Scientist: The target is an archaeal Phage-Barnase-EndoU-ColicinE5/D-RelE like nuclease 3 domain-containing protein: MDIVFEINDRRGKKIFLTNKQEKHIITRHSDVKLENVRETIIDPLIIKKDKLDDDLNYYYKYDKIKKEYLLVVVKYLNGKGFILTSFYIKNIRK

The starting nanobody, numbered sequentially, is: QVQLVESGGGLVQAEGSLRLSCLVSGDVSDLEIIGWYRQAPGKQREFVARIFIDDEPAYADSVRGRFTISKDNSKKTLYLQMGSLQPEDTAVYYCRLLVGPFYWGQGTQVTVSS

Modelled complex:
């Protein structure tokens, strides 16, 4: 498993970004910088759990320059987190 | 705006098969975070299956081994192949896409008779 980075979330659980998901983010969301993804996990504005899919958490952080929120989608499996994708959105999901 | 339209529902006997489709239209480039959900009469809507770009499909325990989710990004279409259908699978089936807000389809009725 090729890991680009790993970081701890606010609860001390490890969250991983793999080469596969890095390539996805860079290719599909070229305005996303990986340092901002890391910062969003470390110091999010808000974290929301999916109401229907228990594995999914949504990390949000506001970007003052873009005037948008960076969303980082994390799948938790067996006590570990895996970043699935990241992109900018105008409004936080309700 | 993004619209999702499910199709392929109907009446089928137990042990039968159906294939559901969800056509996504509007301002969306990829089906990154998309899945199927269902709501049986008198019950809460529940997760059925999901497929994300560059990730393995995941299924609710009740359908694992019987249902197969797939997608065609070029056609903006999500699929659910349902096999070995049982009366307990009777529900309205919805697709859901995350693009910032969540978008839901109108649903397609699946009825499985004994």
């Amino acid at each position: 498993m090729d890991i680009v980075f790993e970081i701890n979330d606010r609860r001390g659980k490890k969250i991983f970004l793999t080469n596969k998901q890095e390539k996805h983010i860079i290719t599909r969301h070229s305005d996303v910088k990986l340092e901002n993804v890391r910062e969003t996990i470390i110091d999010p504005l808000i974290i929301k759990k999916d109401k229907l899919d228990d594995d999914l958490n949504y990390y949000y952080k506001y970007d003052k320059i873009k005037k948008e929120y960076l969303l980082v989608v994390v799948k938790y499996l067996n006590g570990k987190g895996f970043i699935l994708t990241s992109f900018y959105i105008k409004n936080i999901r309700k | 705006q993004v619209q999702l339209v499910e199709s392929g529902g109907g009446l089928v006997q137990a042990e039968g098969s159906l294939r559901l489709s969800c056509l996504v239209s509007g301002d969306v480039s990829d089906l990154e975070i998309i899945g199927w959900y269902r709501q049986a009469p008198g019950k809460q809507r529940e997760f059925v299956a999901r497929i994300f770009i560059d990730d393995e499909p995941a299924y609710a325990d009740s359908v694992r081994g019987r249902f197969t989710i797939s997608k065609d990004n070029s056609k903006k279409t999500l699929y659910l192949q349902m096999g070995s259908l049982q009366p307990e699978d009777t529900a309205v089936y919805y697709c859901r896409l995350l693009v910032g807000p969540f978008y839901w389809g109108q649903g397609t009725q699946v009825t499985v008779s004994s």

Colleague: Every structure and binding outcome here is computed rather than measured.

Scientist: What comes of changing the binder's aspartate 55 to glycine, valine 99 to serine and proline 101 to glycine?

Colleague: The modelled interface improves, making this variant the template. In CDR2, position 55 gives up its salt bridge to target Lys75, which binder Phe52 now touches. In CDR3, Ser99 and Gly101 only graze the target. Added loop flexibility may help, but no mutation can be credited alone.

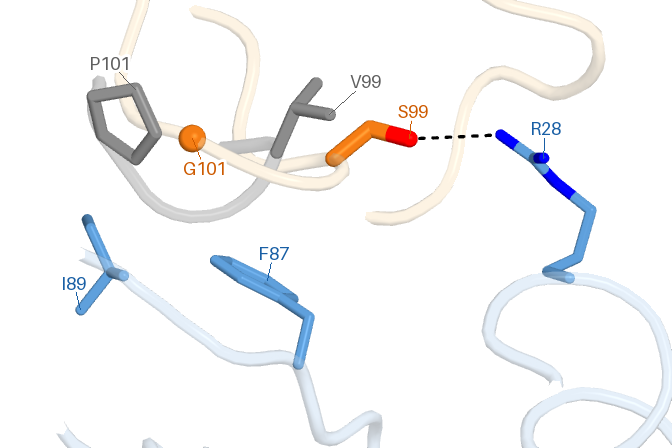
Valine 99 to serine and proline 101 to glycine near target Phe87 and Ile89, with old side chains gray, new ones orange and target residues blue. Here and below, any dashes link polar atoms that lie close in one sampled model; the text follows the consensus of the predictions, so the two can differ.

Scientist: Next, phenylalanine 52 to glutamate and arginine 96 to tyrosine?

Colleague: A large predicted loss, with no reliable placement of the binder. In the template, Phe52 rests against target Leu56, Lys75 and Leu84, and Arg96 pairs with target Asp50. Putting charge among leucines and removing that pairing could both hurt.

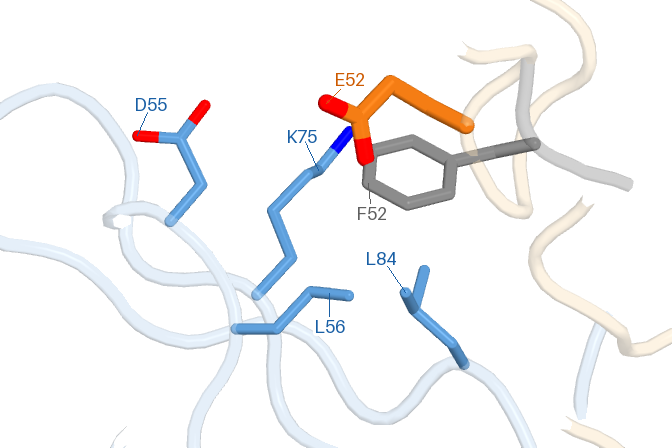
Phenylalanine 52 to glutamate, overlaid on the template's pose near target Leu56, Lys75 and Leu84.

Scientist: And serine 99 to asparagine with phenylalanine 102 to valine?

Colleague: The calculation strongly disfavors it, and the docking is uncertain. The template's Phe102 spans target Tyr58, Leu71, Ile89 and Arg93, a patch valine is probably too small to cover.

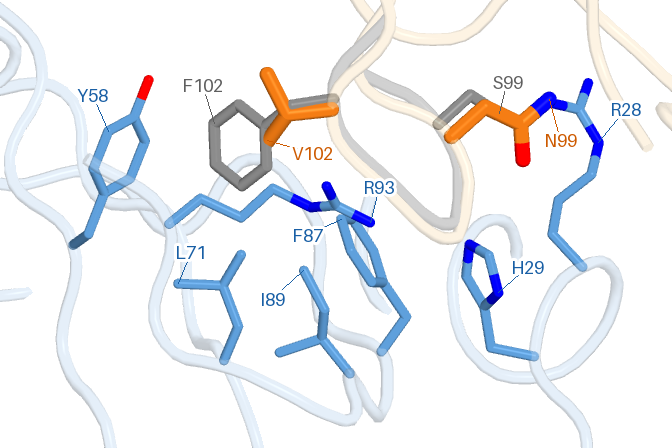
Serine 99 to asparagine and phenylalanine 102 to valine, with target Tyr58, Leu71, Phe87 and Ile89.

Scientist: How about serine 29 to threonine and glycine 101 to isoleucine?

Colleague: The modelled interface deteriorates sharply, leaving no trustworthy pose. Ser29 in CDR1 only brushed target Arg28, and Gly101 target Phe87 and Ile89. Such light contacts explain little, though isoleucine might restrict the loop.

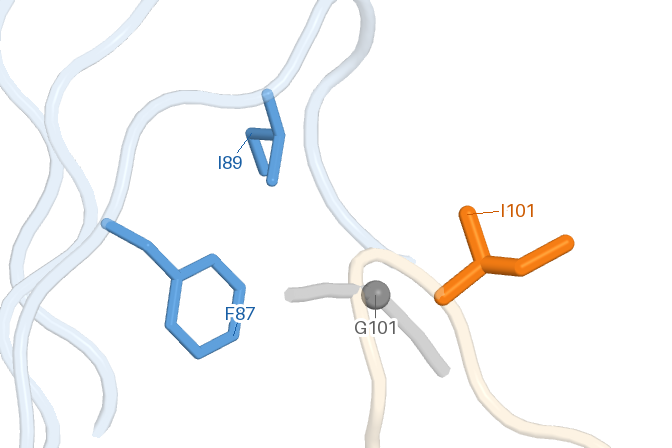
Glycine 101 to isoleucine beside target Phe87 and Ile89.

Scientist: Glutamate 32 to asparagine, plus serine 99 to tryptophan?

Colleague: The modelled interaction gets much weaker. Glu32 hydrogen-bonds to target His24, His29 and Thr85, while the shorter, neutral asparagine keeps only His24. Trp99 reaches target His24 and Arg28, but binder Asp30 stops nestling against that arginine.

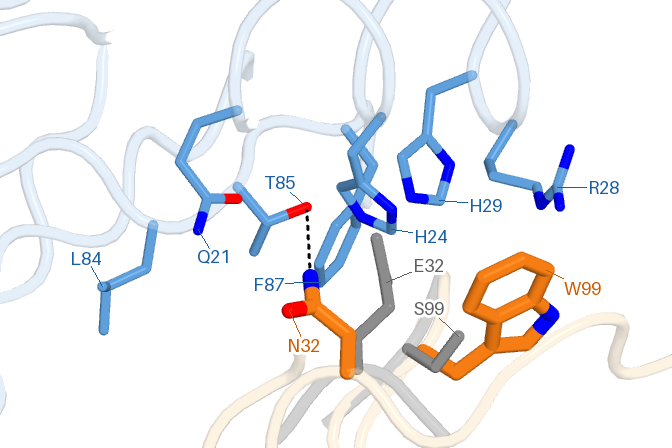
Glutamate 32 to asparagine and serine 99 to tryptophan near target His24, Arg28, His29 and Thr85.

Scientist: What about serine 29 to glutamate and leucine 98 to isoleucine?

Colleague: A predicted gain, and both mutations join the template. Glu29 forms a salt bridge with target Arg28. Ile98 keeps leucine's contact with target Tyr58 and adds Phe87, so its branching may suit these aromatic rings. Either could be responsible.

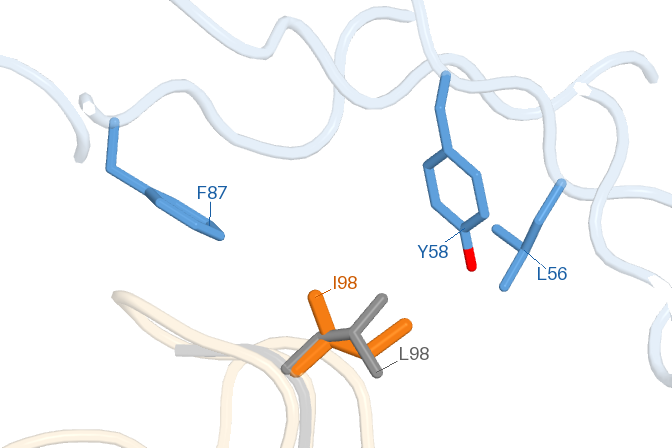
Leucine 98 to isoleucine with target Leu56, Tyr58 and Phe87.

Scientist: Then aspartate 30 to isoleucine and isoleucine 33 to valine?

Colleague: The modelled interface deteriorates. Ile30 loses aspartate's contact with target His24 and salt bridge to Arg28, and binder Glu29 lets go of Arg28 too. The smaller Val33 retains target Leu84 but no longer reaches Val73.

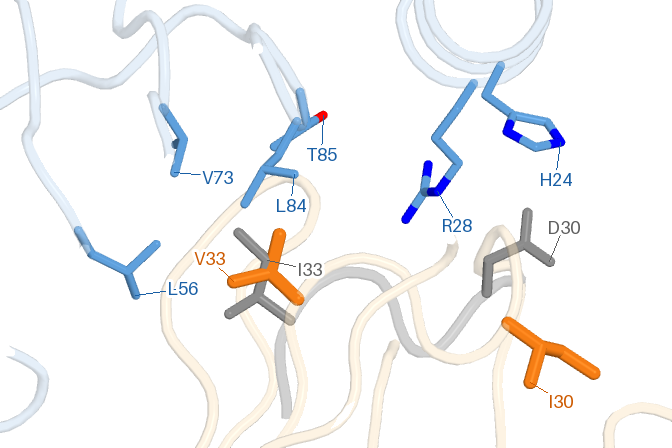
Aspartate 30 to isoleucine and isoleucine 33 to valine near target His24, Arg28, Val73 and Leu84.

Scientist: Isoleucine 53 to leucine with glutamate 56 to aspartate?

Colleague: The calculation favors this variant, which becomes the template. Position 53 still leans on target His24, and position 56 still pairs with target Lys75. The unchanged contacts don't explain the gain.

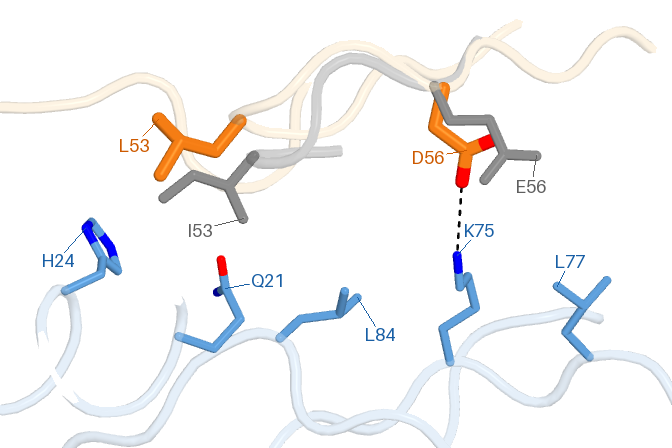
Isoleucine 53 to leucine and glutamate 56 to aspartate beside target His24 and Lys75.

Scientist: Suppose we change glycine 100 to threonine and glycine 101 to isoleucine?

Colleague: That brings a large predicted loss. Both glycines skimmed target Phe87. Thr100 now meets target Ile89, but Ile101 finds no lasting partner, and binder Phe52 loses target Leu56. Branched residues may stiffen the loop unhelpfully.

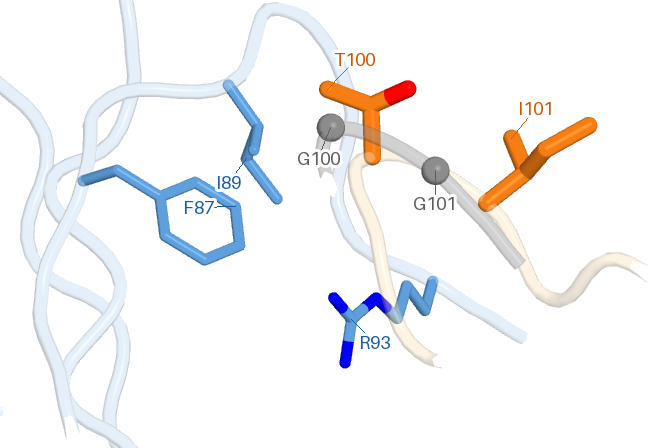
Glycine 100 to threonine and glycine 101 to isoleucine near target Phe87, Ile89 and Arg93.

Scientist: Serine 99 to aspartate and glycine 101 to alanine?

Colleague: The modelled interaction is far weaker. Asp99 trades a faint touch on target Phe87 for a salt bridge to Arg28, while binder Asp30 loses its own, suggesting the acids compete. Ala101 grazes Phe87 as glycine did.

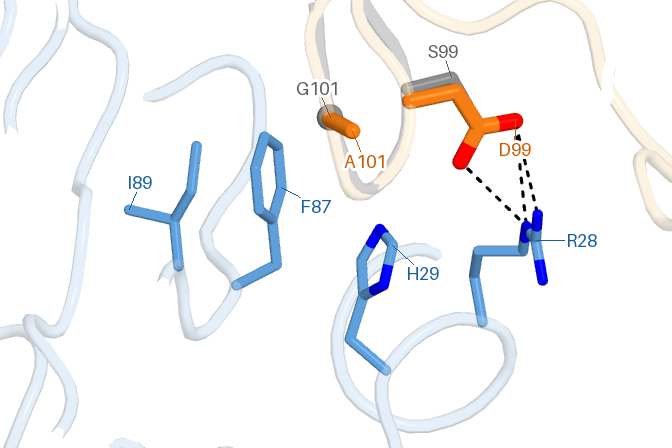
Serine 99 to aspartate and glycine 101 to alanine near target Arg28 and Phe87.

Scientist: What happens with glutamate 29 to aspartate, glutamate 32 to threonine and arginine 96 to phenylalanine?

Colleague: They are heavily disfavored by the calculation. Asp29 stays against target Arg28, but Thr32 holds only His24, dropping His29 and Thr85. Phe96 lies against target Arg93, avoiding the like-charge pairing there but forfeiting the salt bridge to Asp50.

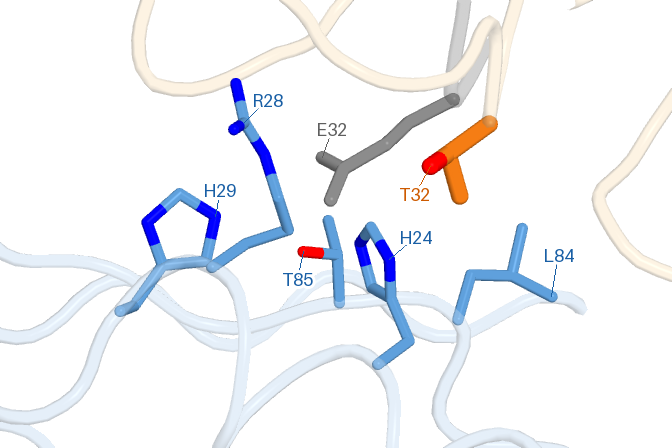
Glutamate 32 to threonine with target His24, His29 and Thr85.

Scientist: And isoleucine 98 to lysine with phenylalanine 102 to tryptophan?

Colleague: The modelled interface deteriorates badly, and the binder sits differently. Lys98 loses target Phe87 and hydrogen-bonds to Tyr60, but approaches the similarly charged Lys48. Trp102 keeps target Tyr58 and meets Asp50, abandoning Leu71, Ile89 and Arg93. Charge or bulk may disrupt this largely hydrophobic fit.

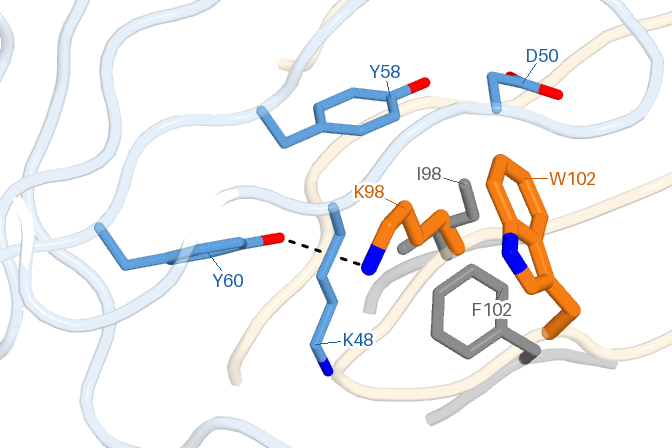
Isoleucine 98 to lysine and phenylalanine 102 to tryptophan near target Lys48, Asp50, Tyr58 and Tyr60.

Scientist: Glutamate 32 to aspartate, together with arginine 50 to threonine?

Colleague: The predicted loss is large. Asp32 preserves glutamate's hydrogen bonds, though it fits less closely against target His29. Thr50 cannot replace arginine's salt bridges to target Asp53 and Asp55, and CDR2's bridges to target Lys20 and Lys75 also vanish. That suggests position 50 matters, without isolating it.

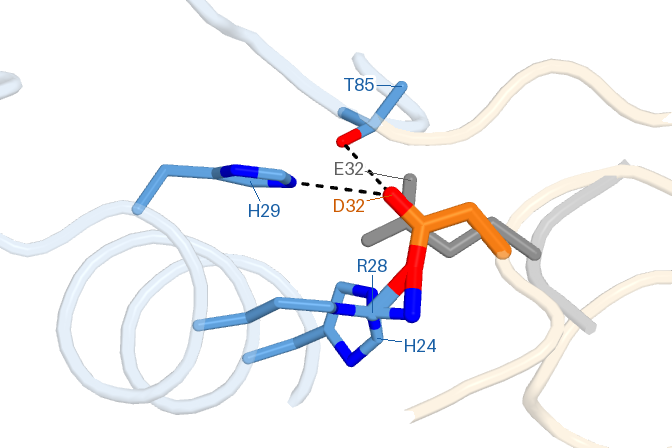
Glutamate 32 to aspartate among target His24, His29 and Thr85.

Scientist: How do arginine 50 to tyrosine, aspartate 54 to threonine and glycine 101 to arginine fare?

Colleague: The modelled interaction weakens greatly. Tyr50 contacts target Leu52 instead of pairing with the aspartates, and Thr54 loses the salt bridge to target Lys20. Arg101 still only brushes target Phe87, offering little in return.

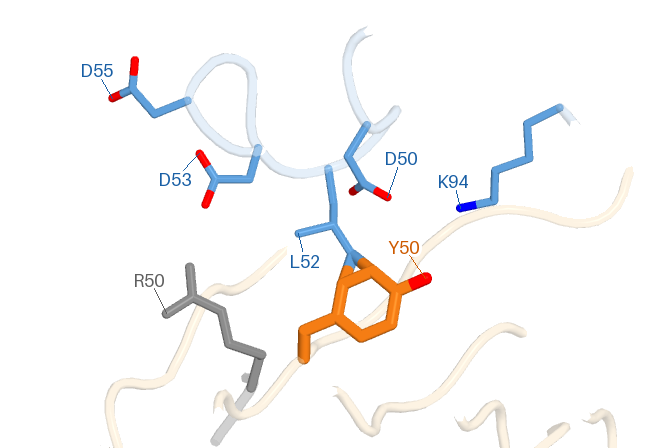
Arginine 50 to tyrosine near target Leu52, Asp53 and Asp55.

Scientist: Glutamate 32 to asparagine, isoleucine 33 to glycine and phenylalanine 52 to methionine?

Colleague: The calculation strongly disfavors the combination. Asn32 exchanges glutamate's network for a hydrogen bond to the backbone of target Leu84. Gly33 loses target Val73 and Leu84, and Met52 loses Leu56, thinning the hydrophobic contact.

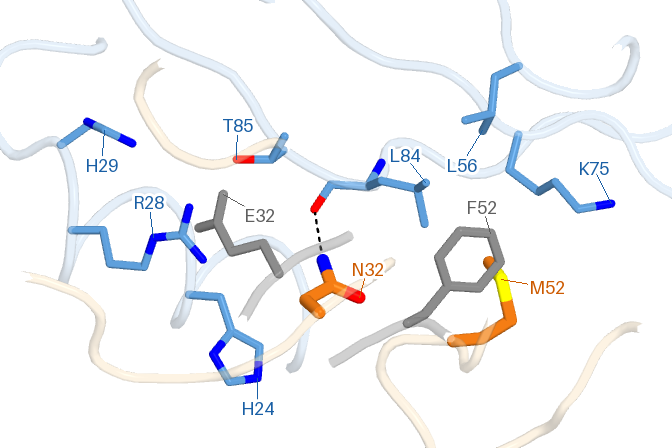
Glutamate 32 to asparagine and phenylalanine 52 to methionine near target His24, Leu56 and Leu84.

Scientist: What about aspartate 54 to glutamine and arginine 96 to lysine?

Colleague: A predicted loss. Gln54 touches target Lys20 but cannot form a salt bridge. Lys96 keeps the bridge to target Asp50 and avoids Arg93, so the missing charge at 54 is a plausible cause.

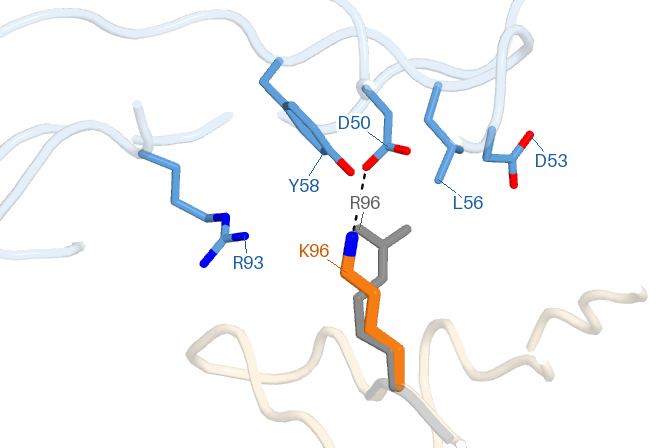
Arginine 96 to lysine near target Asp50 and Arg93.

Scientist: And arginine 96 to leucine with phenylalanine 102 to histidine?

Colleague: The modelled interface deteriorates severely, with no dependable binding arrangement. Leucine cannot pair with target Asp50, and histidine probably suits target Tyr58, Leu71 and Ile89 less well than the nonpolar phenylalanine.

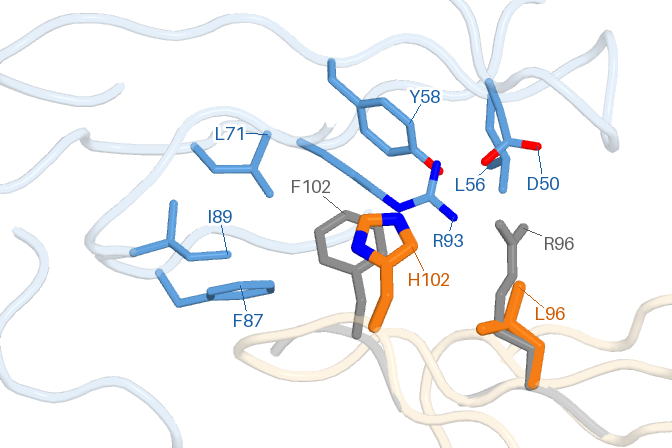
Arginine 96 to leucine and phenylalanine 102 to histidine, overlaid on the template's pose near target Asp50, Tyr58, Leu71 and Ile89.

Scientist: Which design comes out best overall?

Colleague: The template carrying Glu29, Leu53, Gly55, Asp56, Ile98, Ser99 and Gly101, a large predicted gain over the start with a confidently modelled interface: QVQLVESGGGLVQAEGSLRLSCLVSGDVEDLEIIGWYRQAPGKQREFVARIFLDGDPAYADSVRGRFTISKDNSKKTLYLQMGSLQPEDTAVYYCRLISGGFYWGQGTQVTVSS

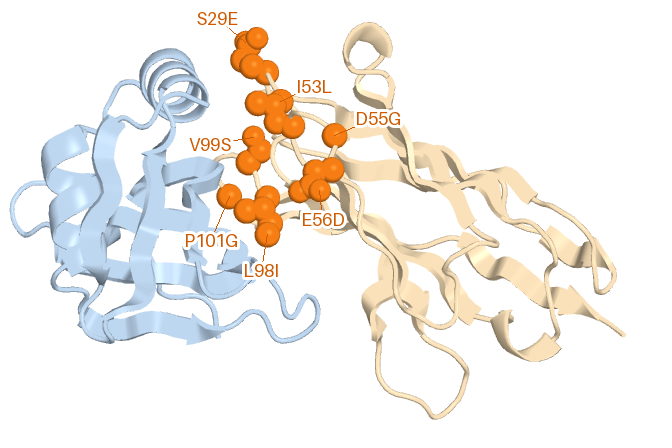
The final complex, with the target pale blue, the binder pale orange and side chains differing from the start as orange spheres.

Scientist: So what does this target want from a binder?

Colleague: Mutations came in groups, so individual preferences are inferences. The predictions favor acidic residues at binder positions 29 and 30 by target Arg28, at 54 for Lys20 and at 56 for Lys75, with Glu32 bonding to target His24, His29 and Thr85. They favor positive charge facing the target's acidic loop: binder Arg50 for Asp53 and Asp55, and Arg96 for Asp50.

They also favor hydrophobic binder residues Ile33, Phe52, Ile98 and Phe102 against the target's strands, and Leu53 against its His24, while framework Tyr37, Arg45 and Trp104 meet target Leu52. Positions 99 to 101 fare best as serine and glycines. The predictions argue against enlarging that stretch, removing the charge pairs, or replacing either phenylalanine with the alternatives tried.